Q: The target is an XRE family transcriptional regulator from Propionibacteriales: MPSNRMQELGTAVRVERRRRQLSQAAVAAATGVSREWLSRLENGAPRLEADKVLQVLDFLGVAVVRPEEHPTRADIAKAQKVAWSMELEAQPLTEEGFQKVLRKVVQHRLTRSTA

The starting binder is a nanobody: QVQLVESGGGLVQAGGSLRLSCAASGYTVDDMPVGWFRQAPGKEREGVAAMAPGGGSTLYADSVKGRFTISRDKGKNTVYLQMDSLKPEDTATYYCAAFYLDFSLTPSTQWGQGTQVTVSS

Here is the predicted structure of the unmutated complex.
């Protein structure tokens, strides 16, 4: 359980870091870890210091999800794009309206995951 | 974490033009809807324009249709609001916002700091 979840977490960290066009060295410097330590996190090493893992997650804005409910980033992006293509013009141009579209995406994903 | 920084506001005469920019970091603008909102003193924040992920669909408030154009530059990870034929009633603080699901599937809104647009007669 810890190693599989750590592999998923490490992948999420790597993908988000690369999406922000940051080197491992840059993230390591910003979060107070060594580049080698960050490489171990990205590769899913077990038994890393929890406080340092959280510091890296906070810096990158990466959230932890349960493994059995974790869609890929591509799945989330695709579901959001489909929802927005169907709902954008139907929503009032307000924060609340747009938040409702996002909640529909979450409800759909959870229903499909548990079915 | 998504961060948005607006720029391009200023003072302009009625009938003039401005282009606002919203530079994004921590997320790709093509993956989430981005919108422009505005708030004048004593009024509620109101939506002005929004763009769907992928750029295929746009939405405008009736008060700005034909005068404002939302666009994006994927290479600069930036969203723009071109404002033409400006009127004094367009005077407000303008904000960009991104609407997305984070990795924990939590609906999130990230706001920029705002940029002031003042249209004089």
């Amino acid at each position: 359980m810890p190693s599989n979840r750590m592999q998923e977490l490490g992948t999420a960290v790597r993908v988000e870091r690369r999406r922000r066009q940051l080197s491992q060295a840059a993230v390591a410097a910003a979060t107070g870890v060594s580049r080698e330590w960050l490489s171990r996190l990205e590769n899913g090493a077990p038994r890393l210091e929890a406080d340092k893992v959280l510091q890296v997650l906070d810096f990158l804005g990466v959230a932890v999800v349960r493994p059995e409910e974790h869609p890929t980033r591509a799945d989330i992006a695709k579901a959001q794009k489909v929802a927005w293509s169907m709902e954008l013009e139907a929503q009032p141009l307000t924060e609340e309206g747009f938040q409702k579209v996002l909640r529909k995406v979450v409800q759909h994903r959870l229903t499909r995951s548990t079915a | 974490q998504v961060q948005l920084v607006e720029s391009g506001g200023g003072l302009v005469q009625a009938g003039g033009s401005l282009r606002l920019s919203c530079a994004a970091s921590g997320y790709t603008v093509d993956d989430m809807p981005v919108g422009w909102f505005r708030q004048a003193p004593g009024k509620e924040r109101e939506g002005v324009a929004a763009m769907a992920p992928g750029g295929g669909s746009t939405l405008y408030a009736d008060s700005v249709k034909g005068r404002f154009t939302i666009s994006r530059d994927k290479g600069k990870n930036t969203v723009y609001l071109q404002m033409d034929s400006l009127k004094p009633e367009d005077t407000a603080t303008y904000y960009c916002a991104a609407f997305y699901l984070d990795f924990s599937l939590t609906p999130s809104t990230q706001w920029g700091q705002g940029t002031q647009v003042t249209v004089s007669s």

How does it sit on the target?

A: Every structure and effect on binding here is a computed prediction, not a measurement. Residues are numbered sequentially along each chain, without an antibody scheme.

The binder covers a mostly helical surface. Its CDR3 loop sets Leu101 among target Ile76, Gln80, Leu102, Val105 and Val106, and Phe99 against target Glu95 and Phe98. Binder Pro33 in CDR1 and Pro53 in CDR2 meet target Trp84, while the framework touches target Leu93, Thr94 and Glu95. This design is the initial running best.

Q: Would a binder with aspartate in place of Thr28 bind better or worse?

A: About the same, by prediction. Neither residue makes a lasting target contact from this CDR1 position, so the added charge has no evident partner. Thr28 stays.

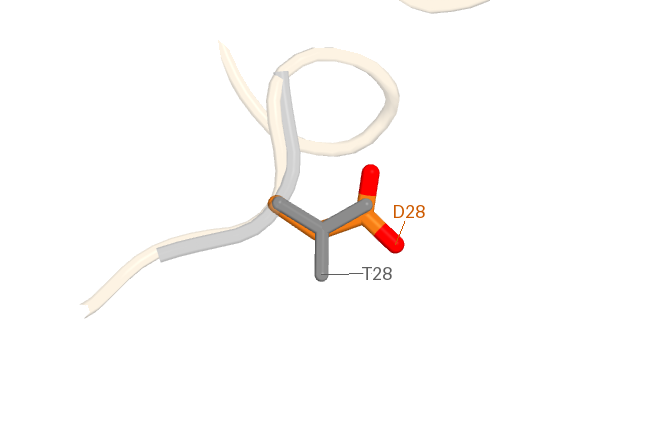
Aspartate in place of Thr28, with the old side chain gray and the new one orange; target residues, otherwise blue, are too distant to appear. Each close-up shows one of several predicted models, with close polar atoms joined by dashes; a bond that most other predictions lack is treated as absent in the text.

Q: Would alanine in place of Thr28, with tryptophan in place of Phe103, strengthen the grip?

A: No, predicted binding stays roughly where it was. Ala28 remains off the interface. In CDR3, the larger ring at 103 trades target Arg73 for Val64, and binder Asp31 picks up target Ala77. Neither swap is kept.

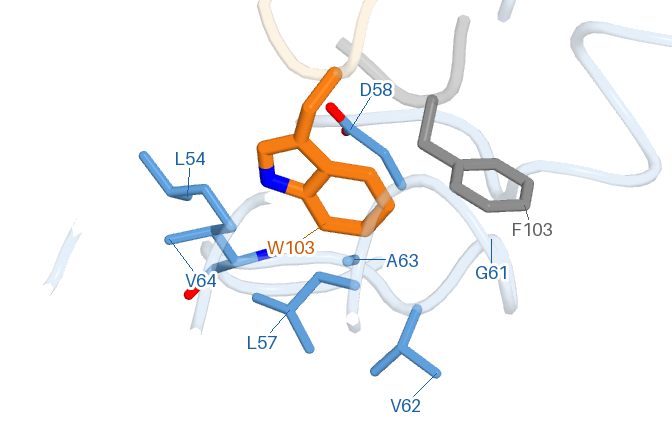
Tryptophan in place of Phe103, with target residues including Val62, Ala63 and Val64.

Q: I need a binder at least as good as the running best. Does proline in place of Thr28 clear that bar?

A: Yes, it is predicted to match it, though a tie leaves the running best unchanged. Pro28 grazes target Arg73, and binder Tyr27 and Asp31 gain contacts with target Arg73 and Ala77 respectively, to no apparent benefit.

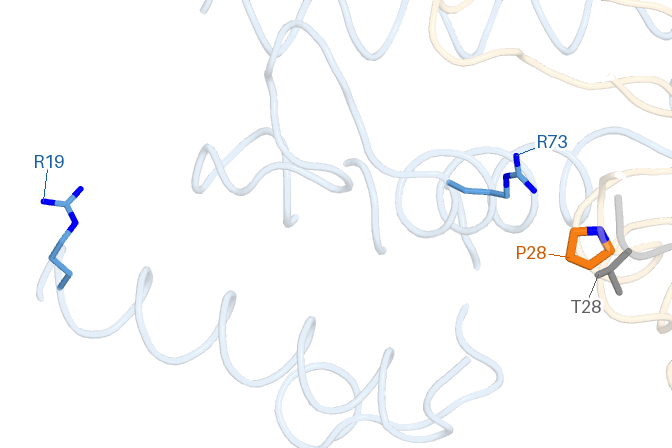
Proline in place of Thr28, with target Arg19 and Arg73.

Q: Would the variant with leucine in place of Phe99 be preferred for engaging the target?

A: No, the running best is predicted to bind far better. The binder's ring lies against target Glu95 and Phe98, and with leucine no reliable pose emerges. A smaller, nonaromatic side chain may cover that patch poorly.

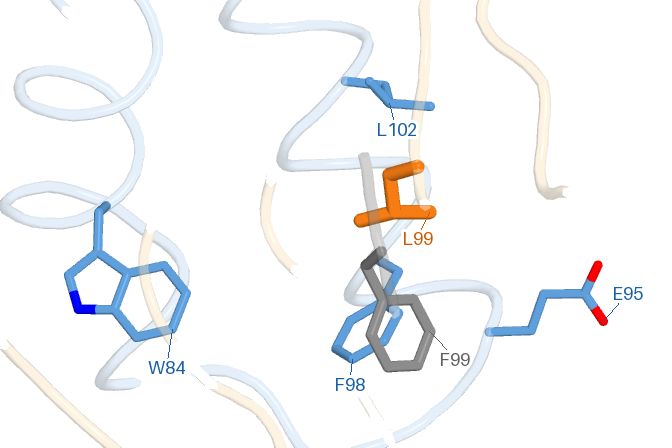
Leucine in place of Phe99, with target Trp84, Glu95, Phe98 and Leu102.

Q: What is the verdict on isoleucine in place of Leu101: a help, a hindrance or neither?

A: A help to predicted binding. Isoleucine keeps leucine's neighbours and adds a backbone hydrogen bond to target Gln80. Binder Phe103 also gains a backbone hydrogen bond to target His70 and packs against His70 and Thr72. Branching closer to the backbone may steady the loop while preserving its hydrophobic fit. This variant becomes the running best.

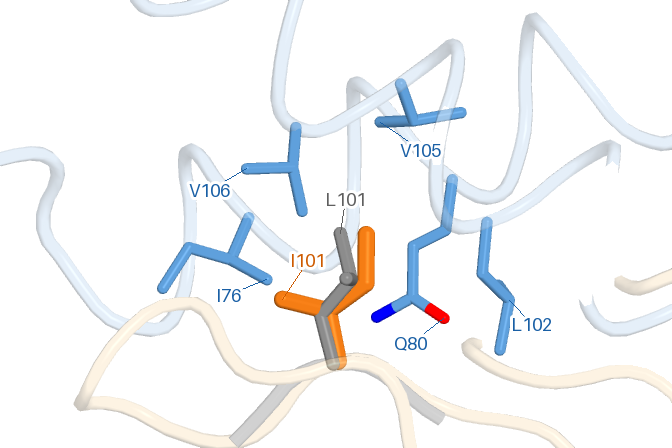
Isoleucine in place of Leu101, with target Ile76, Gln80, Leu102, Val105 and Val106.

Q: Would the variant with isoleucine in place of Thr58 and glutamine in place of Phe99 bind the target better or worse than the running best?

A: Far worse, in the prediction. Thr58 in CDR2 only brushes target Leu88 and Glu89, whereas Phe99 rests on target Glu95 and Phe98. The variant cannot be placed with confidence. Replacing the ring with a polar amide is the likelier cause, though the swaps are not separated.

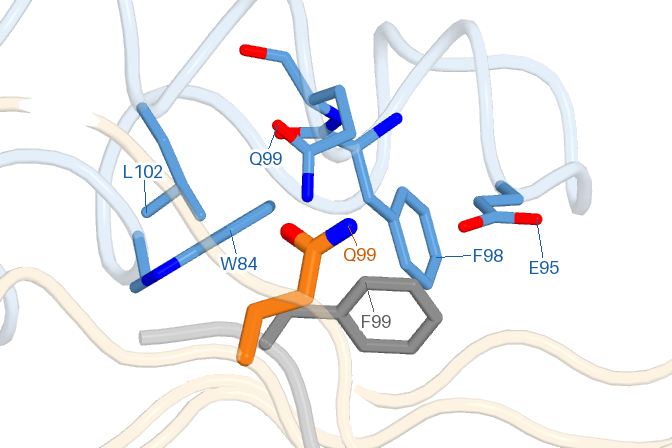
Glutamine in place of Phe99, overlaid on the earlier pose, with target residues including Glu95 and Phe98.

Q: Would tyrosine in place of Ile101 tighten the binder's hold?

A: No, it greatly weakens the predicted hold. Isoleucine nestles among target Ile76, Leu102, Val105 and Val106, while tyrosine yields no dependable arrangement. Its long ring and hydroxyl probably suit that aliphatic pocket badly. Ile101 stays.

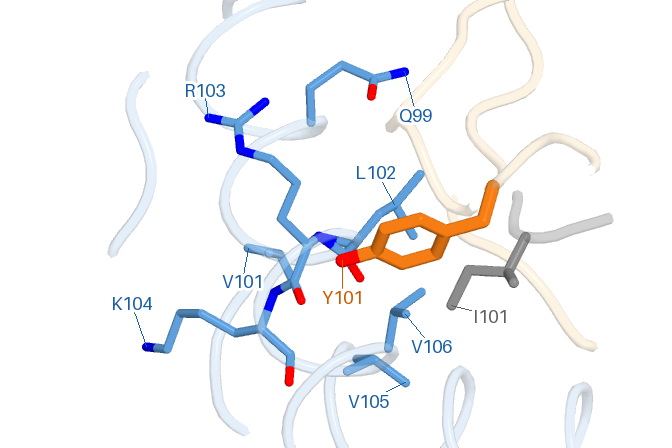
Tyrosine in place of Ile101, overlaid on the earlier pose, with target residues including Leu102, Val105 and Val106.

Q: Is the variant with asparagine in place of Thr58 at least as good as the running best?

A: Yes, its computed binding is about equal. A glancing contact with target Leu88 and Glu89 narrows to Glu89 alone, and binder Leu105 loses target His70. Position 58 seems peripheral, and the swap is not carried forward.

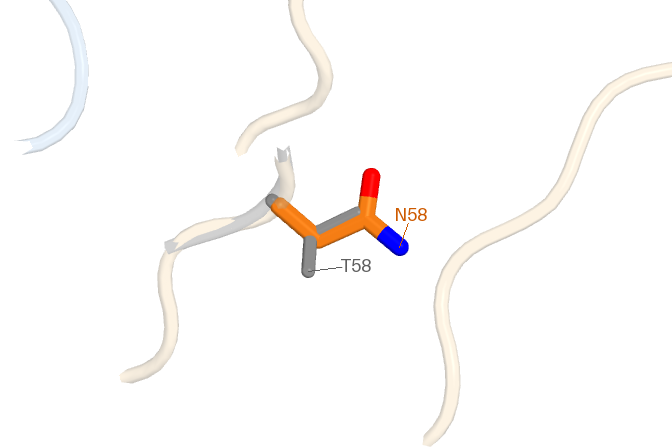
Asparagine in place of Thr58, with no target residue near enough to draw.

Q: Would leucine in place of Phe99, with tyrosine in place of Phe103, be preferred?

A: No, the running best is expected to bind better. Tyr103 preserves phenylalanine's contacts with target His70, Thr72 and Arg73. Leu99 holds target Phe98 but loses Glu95. New contacts from binder Phe37 to target Phe98 and binder Gly47 to target Leu93 do not compensate. Leucine is the likely liability, given its earlier result alone.

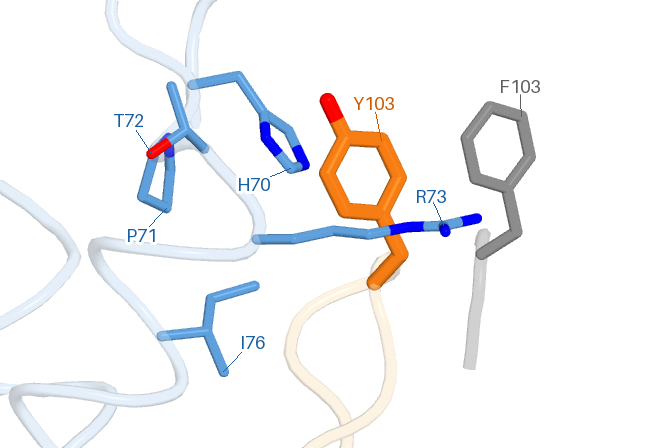
Tyrosine in place of Phe103, with target His70, Pro71, Thr72, Arg73 and Ile76.

Q: Is tryptophan in place of Ala50 a help, a hindrance or neither?

A: A hindrance, as modelled. This CDR2 alanine touches target Phe98. Tryptophan reaches target Trp84 and Leu88 as well, so the contacts alone do not explain the decline. Its bulk may crowd an already close fit. Ala50 stays.

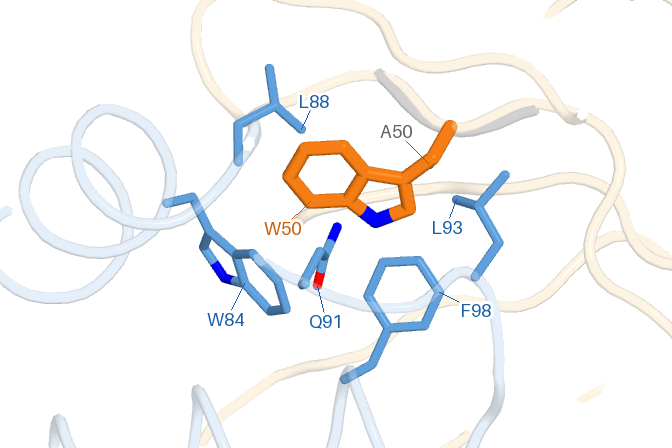
Tryptophan in place of Ala50, with target Trp84, Leu88, Gln91, Leu93 and Phe98.

Q: Would the variant with threonine in place of Pro53 bind better or worse?

A: It is predicted to bind far worse. Proline presses against target Lys81 and Trp84, whereas threonine leaves Trp84 and merely skims Ala77, Gln80 and Lys81. Binder Asp30 also loses its salt bridge to target Lys81. Proline's rigid ring probably both shapes CDR2 and provides a packing surface.

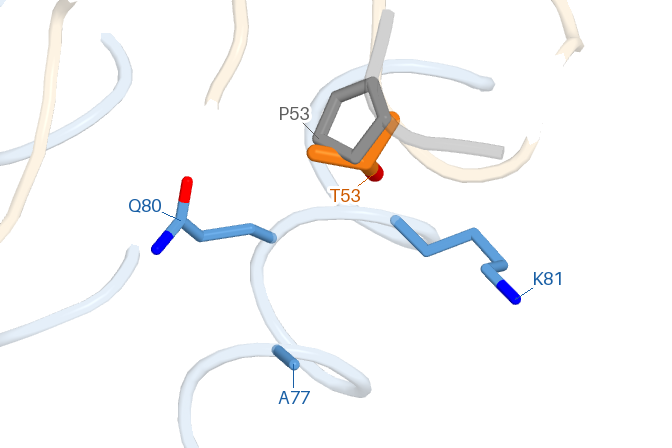
Threonine in place of Pro53, with target Ala77, Gln80 and Lys81.

Q: Would histidine in place of Pro53 strengthen the grip?

A: No, the modelled grip weakens sharply. Proline's fit against target Lys81 and Trp84 gives way to an uncertain pose. A larger, polar ring apparently cannot stand in for a compact one that constrains the backbone.

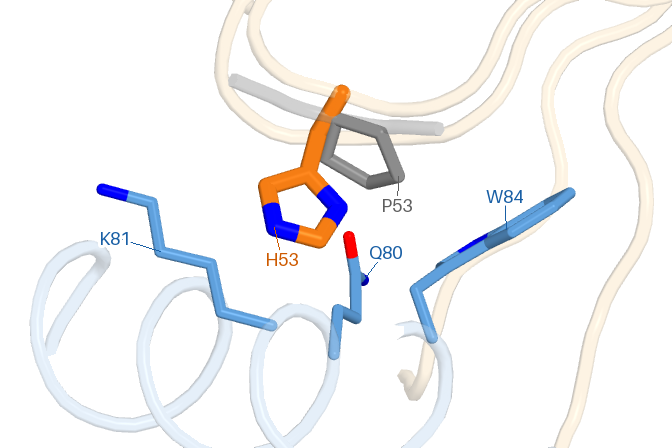
Histidine in place of Pro53, with target Gln80, Lys81 and Trp84.

Q: Does asparagine in place of Phe99 at least match the running best?

A: No, its predicted binding falls far short, and no convincing complex forms. A short polar amide presumably cannot replace the broad ring against target Glu95 and Phe98.

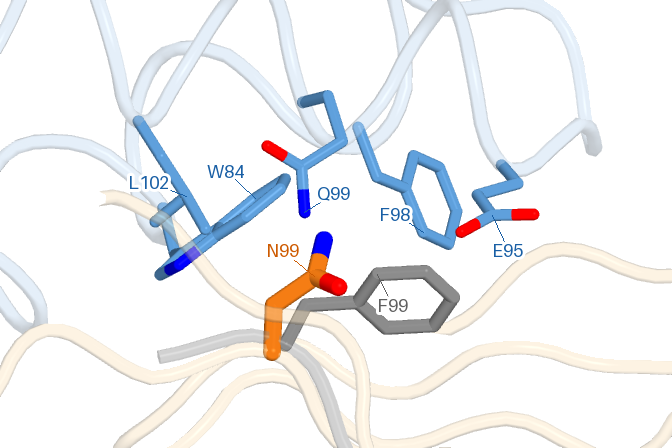
Asparagine in place of Phe99, overlaid on the earlier pose, with target residues including Glu95 and Phe98.

Q: Would asparagine in place of Thr58, with isoleucine in place of Phe99, be the better choice?

A: No, the predictions strongly favor the running best. The variant's placement is too uncertain to assign contacts. Since Asn58 alone changes little, the lost ring against target Glu95 and Phe98 is the probable cause. Being hydrophobic seems insufficient at binder position 99.

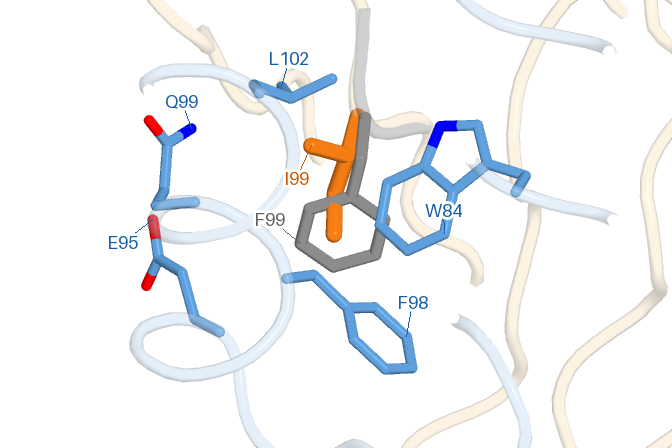
Isoleucine in place of Phe99, overlaid on the earlier pose, with target residues including Glu95 and Phe98.

Q: Do tyrosine in place of Phe103 and methionine in place of Ser108 together help, hinder or do neither?

A: They help predicted binding. Tyr103 keeps target Arg73 and exchanges His70 and Thr72 for Ala63. Met108, also in CDR3, retains serine's backbone hydrogen bond to target Gln99. Binder Ser57 gains a hydrogen bond to target Glu89, while binder Leu59 and Leu105 lose target Leu88 and His70 respectively. These mixed changes give no clear explanation, and neither swap can take sole credit. Both enter the running best.

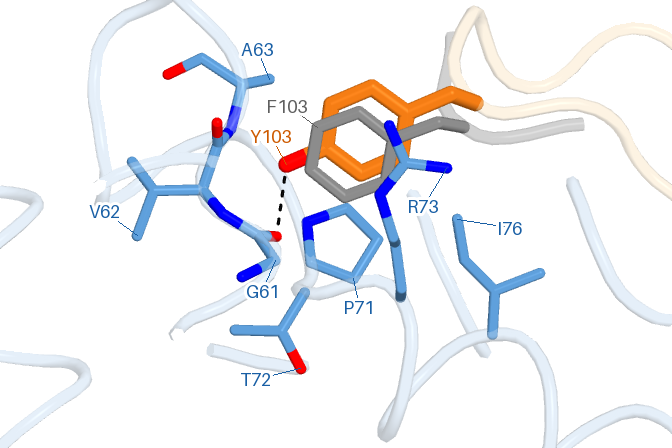
Tyrosine in place of Phe103, with target residues including Ala63, Thr72, Arg73 and Ile76.

Q: Would the variant with phenylalanine in place of Leu105 and tyrosine in place of Thr109 bind better or worse?

A: Far worse, by prediction. In CDR3, Leu105 touches target Pro71, Ile76 and Leu110; phenylalanine keeps Ile76 but otherwise shifts to Val106 and Arg109. Binder Thr109 hydrogen-bonds to target Glu95 and Gln99; tyrosine gives up those bonds and leans on Gln99 and Leu102. Added bulk, lost bonds or both may be responsible. Neither swap is kept.

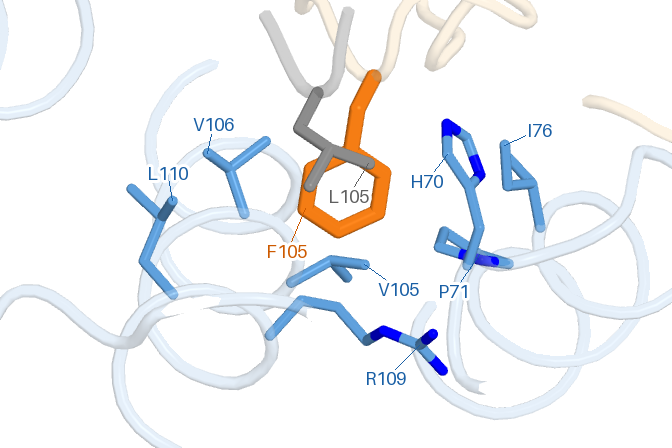
Phenylalanine in place of Leu105, with target residues including Pro71, Ile76, Val106, Arg109 and Leu110.

Q: Would valine in place of Pro33 strengthen the hold on the target?

A: Yes, it strengthens predicted binding. Valine keeps proline's contact with target Trp84 and also reaches Phe98, while binder Leu59 gains target Leu88 and Phe98. The small branched side chain seems to fill this hydrophobic patch more fully. The swap is kept.

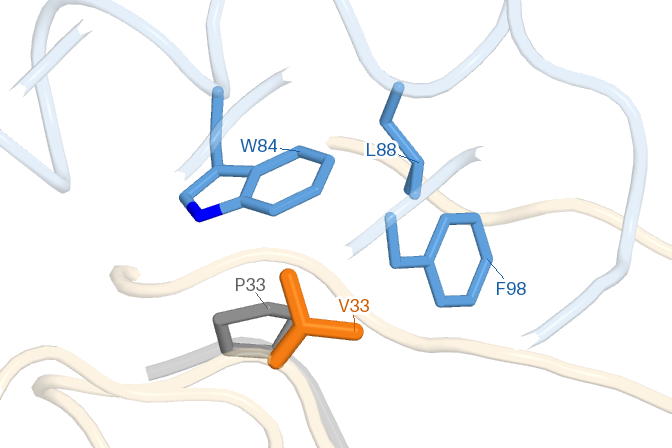
Valine in place of Pro33, with target Trp84, Leu88 and Phe98.

Q: Which design comes out best overall?

A: The one combining Val33, Ile101, Tyr103 and Met108, which is predicted to bind far better than the start, with a confidently modelled interface.

Its sequence is: QVQLVESGGGLVQAGGSLRLSCAASGYTVDDMVVGWFRQAPGKEREGVAAMAPGGGSTLYADSVKGRFTISRDKGKNTVYLQMDSLKPEDTATYYCAAFYIDYSLTPMTQWGQGTQVTVSS

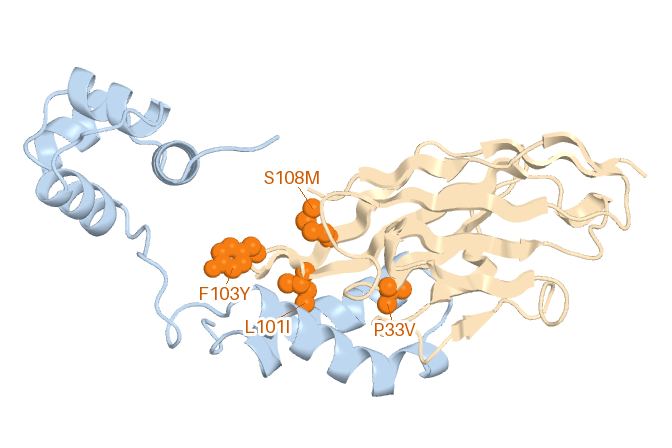
The whole final complex, with the target pale blue, the binder pale orange and side chains that differ from the start as orange spheres.

Q: What does this target want from a binder?

A: The predictions favor closely fitted packing on two patches. Around target Trp84 and Phe98, they favor a binder with aromatic phenylalanine at 99, rigid proline at 53, compact valine at 33 and small alanine at 50. In the pocket lined by target Ile76, Leu102, Val105 and Val106, they favor an aliphatic residue at binder 101, with isoleucine ahead of leucine.

Evidence in the rest of CDR3 comes from paired swaps. It supports binder Tyr103 together with Met108, and keeping Leu105 along with Thr109, which hydrogen-bonds to target Glu95 and Gln99. Binder positions 28 and 58 appear to contribute little.

The changes to avoid, on these predictions, are aliphatic or polar replacements for binder Phe99, loss of the proline at 53, and large rings at 50, at 101, or at 105 and 109 together.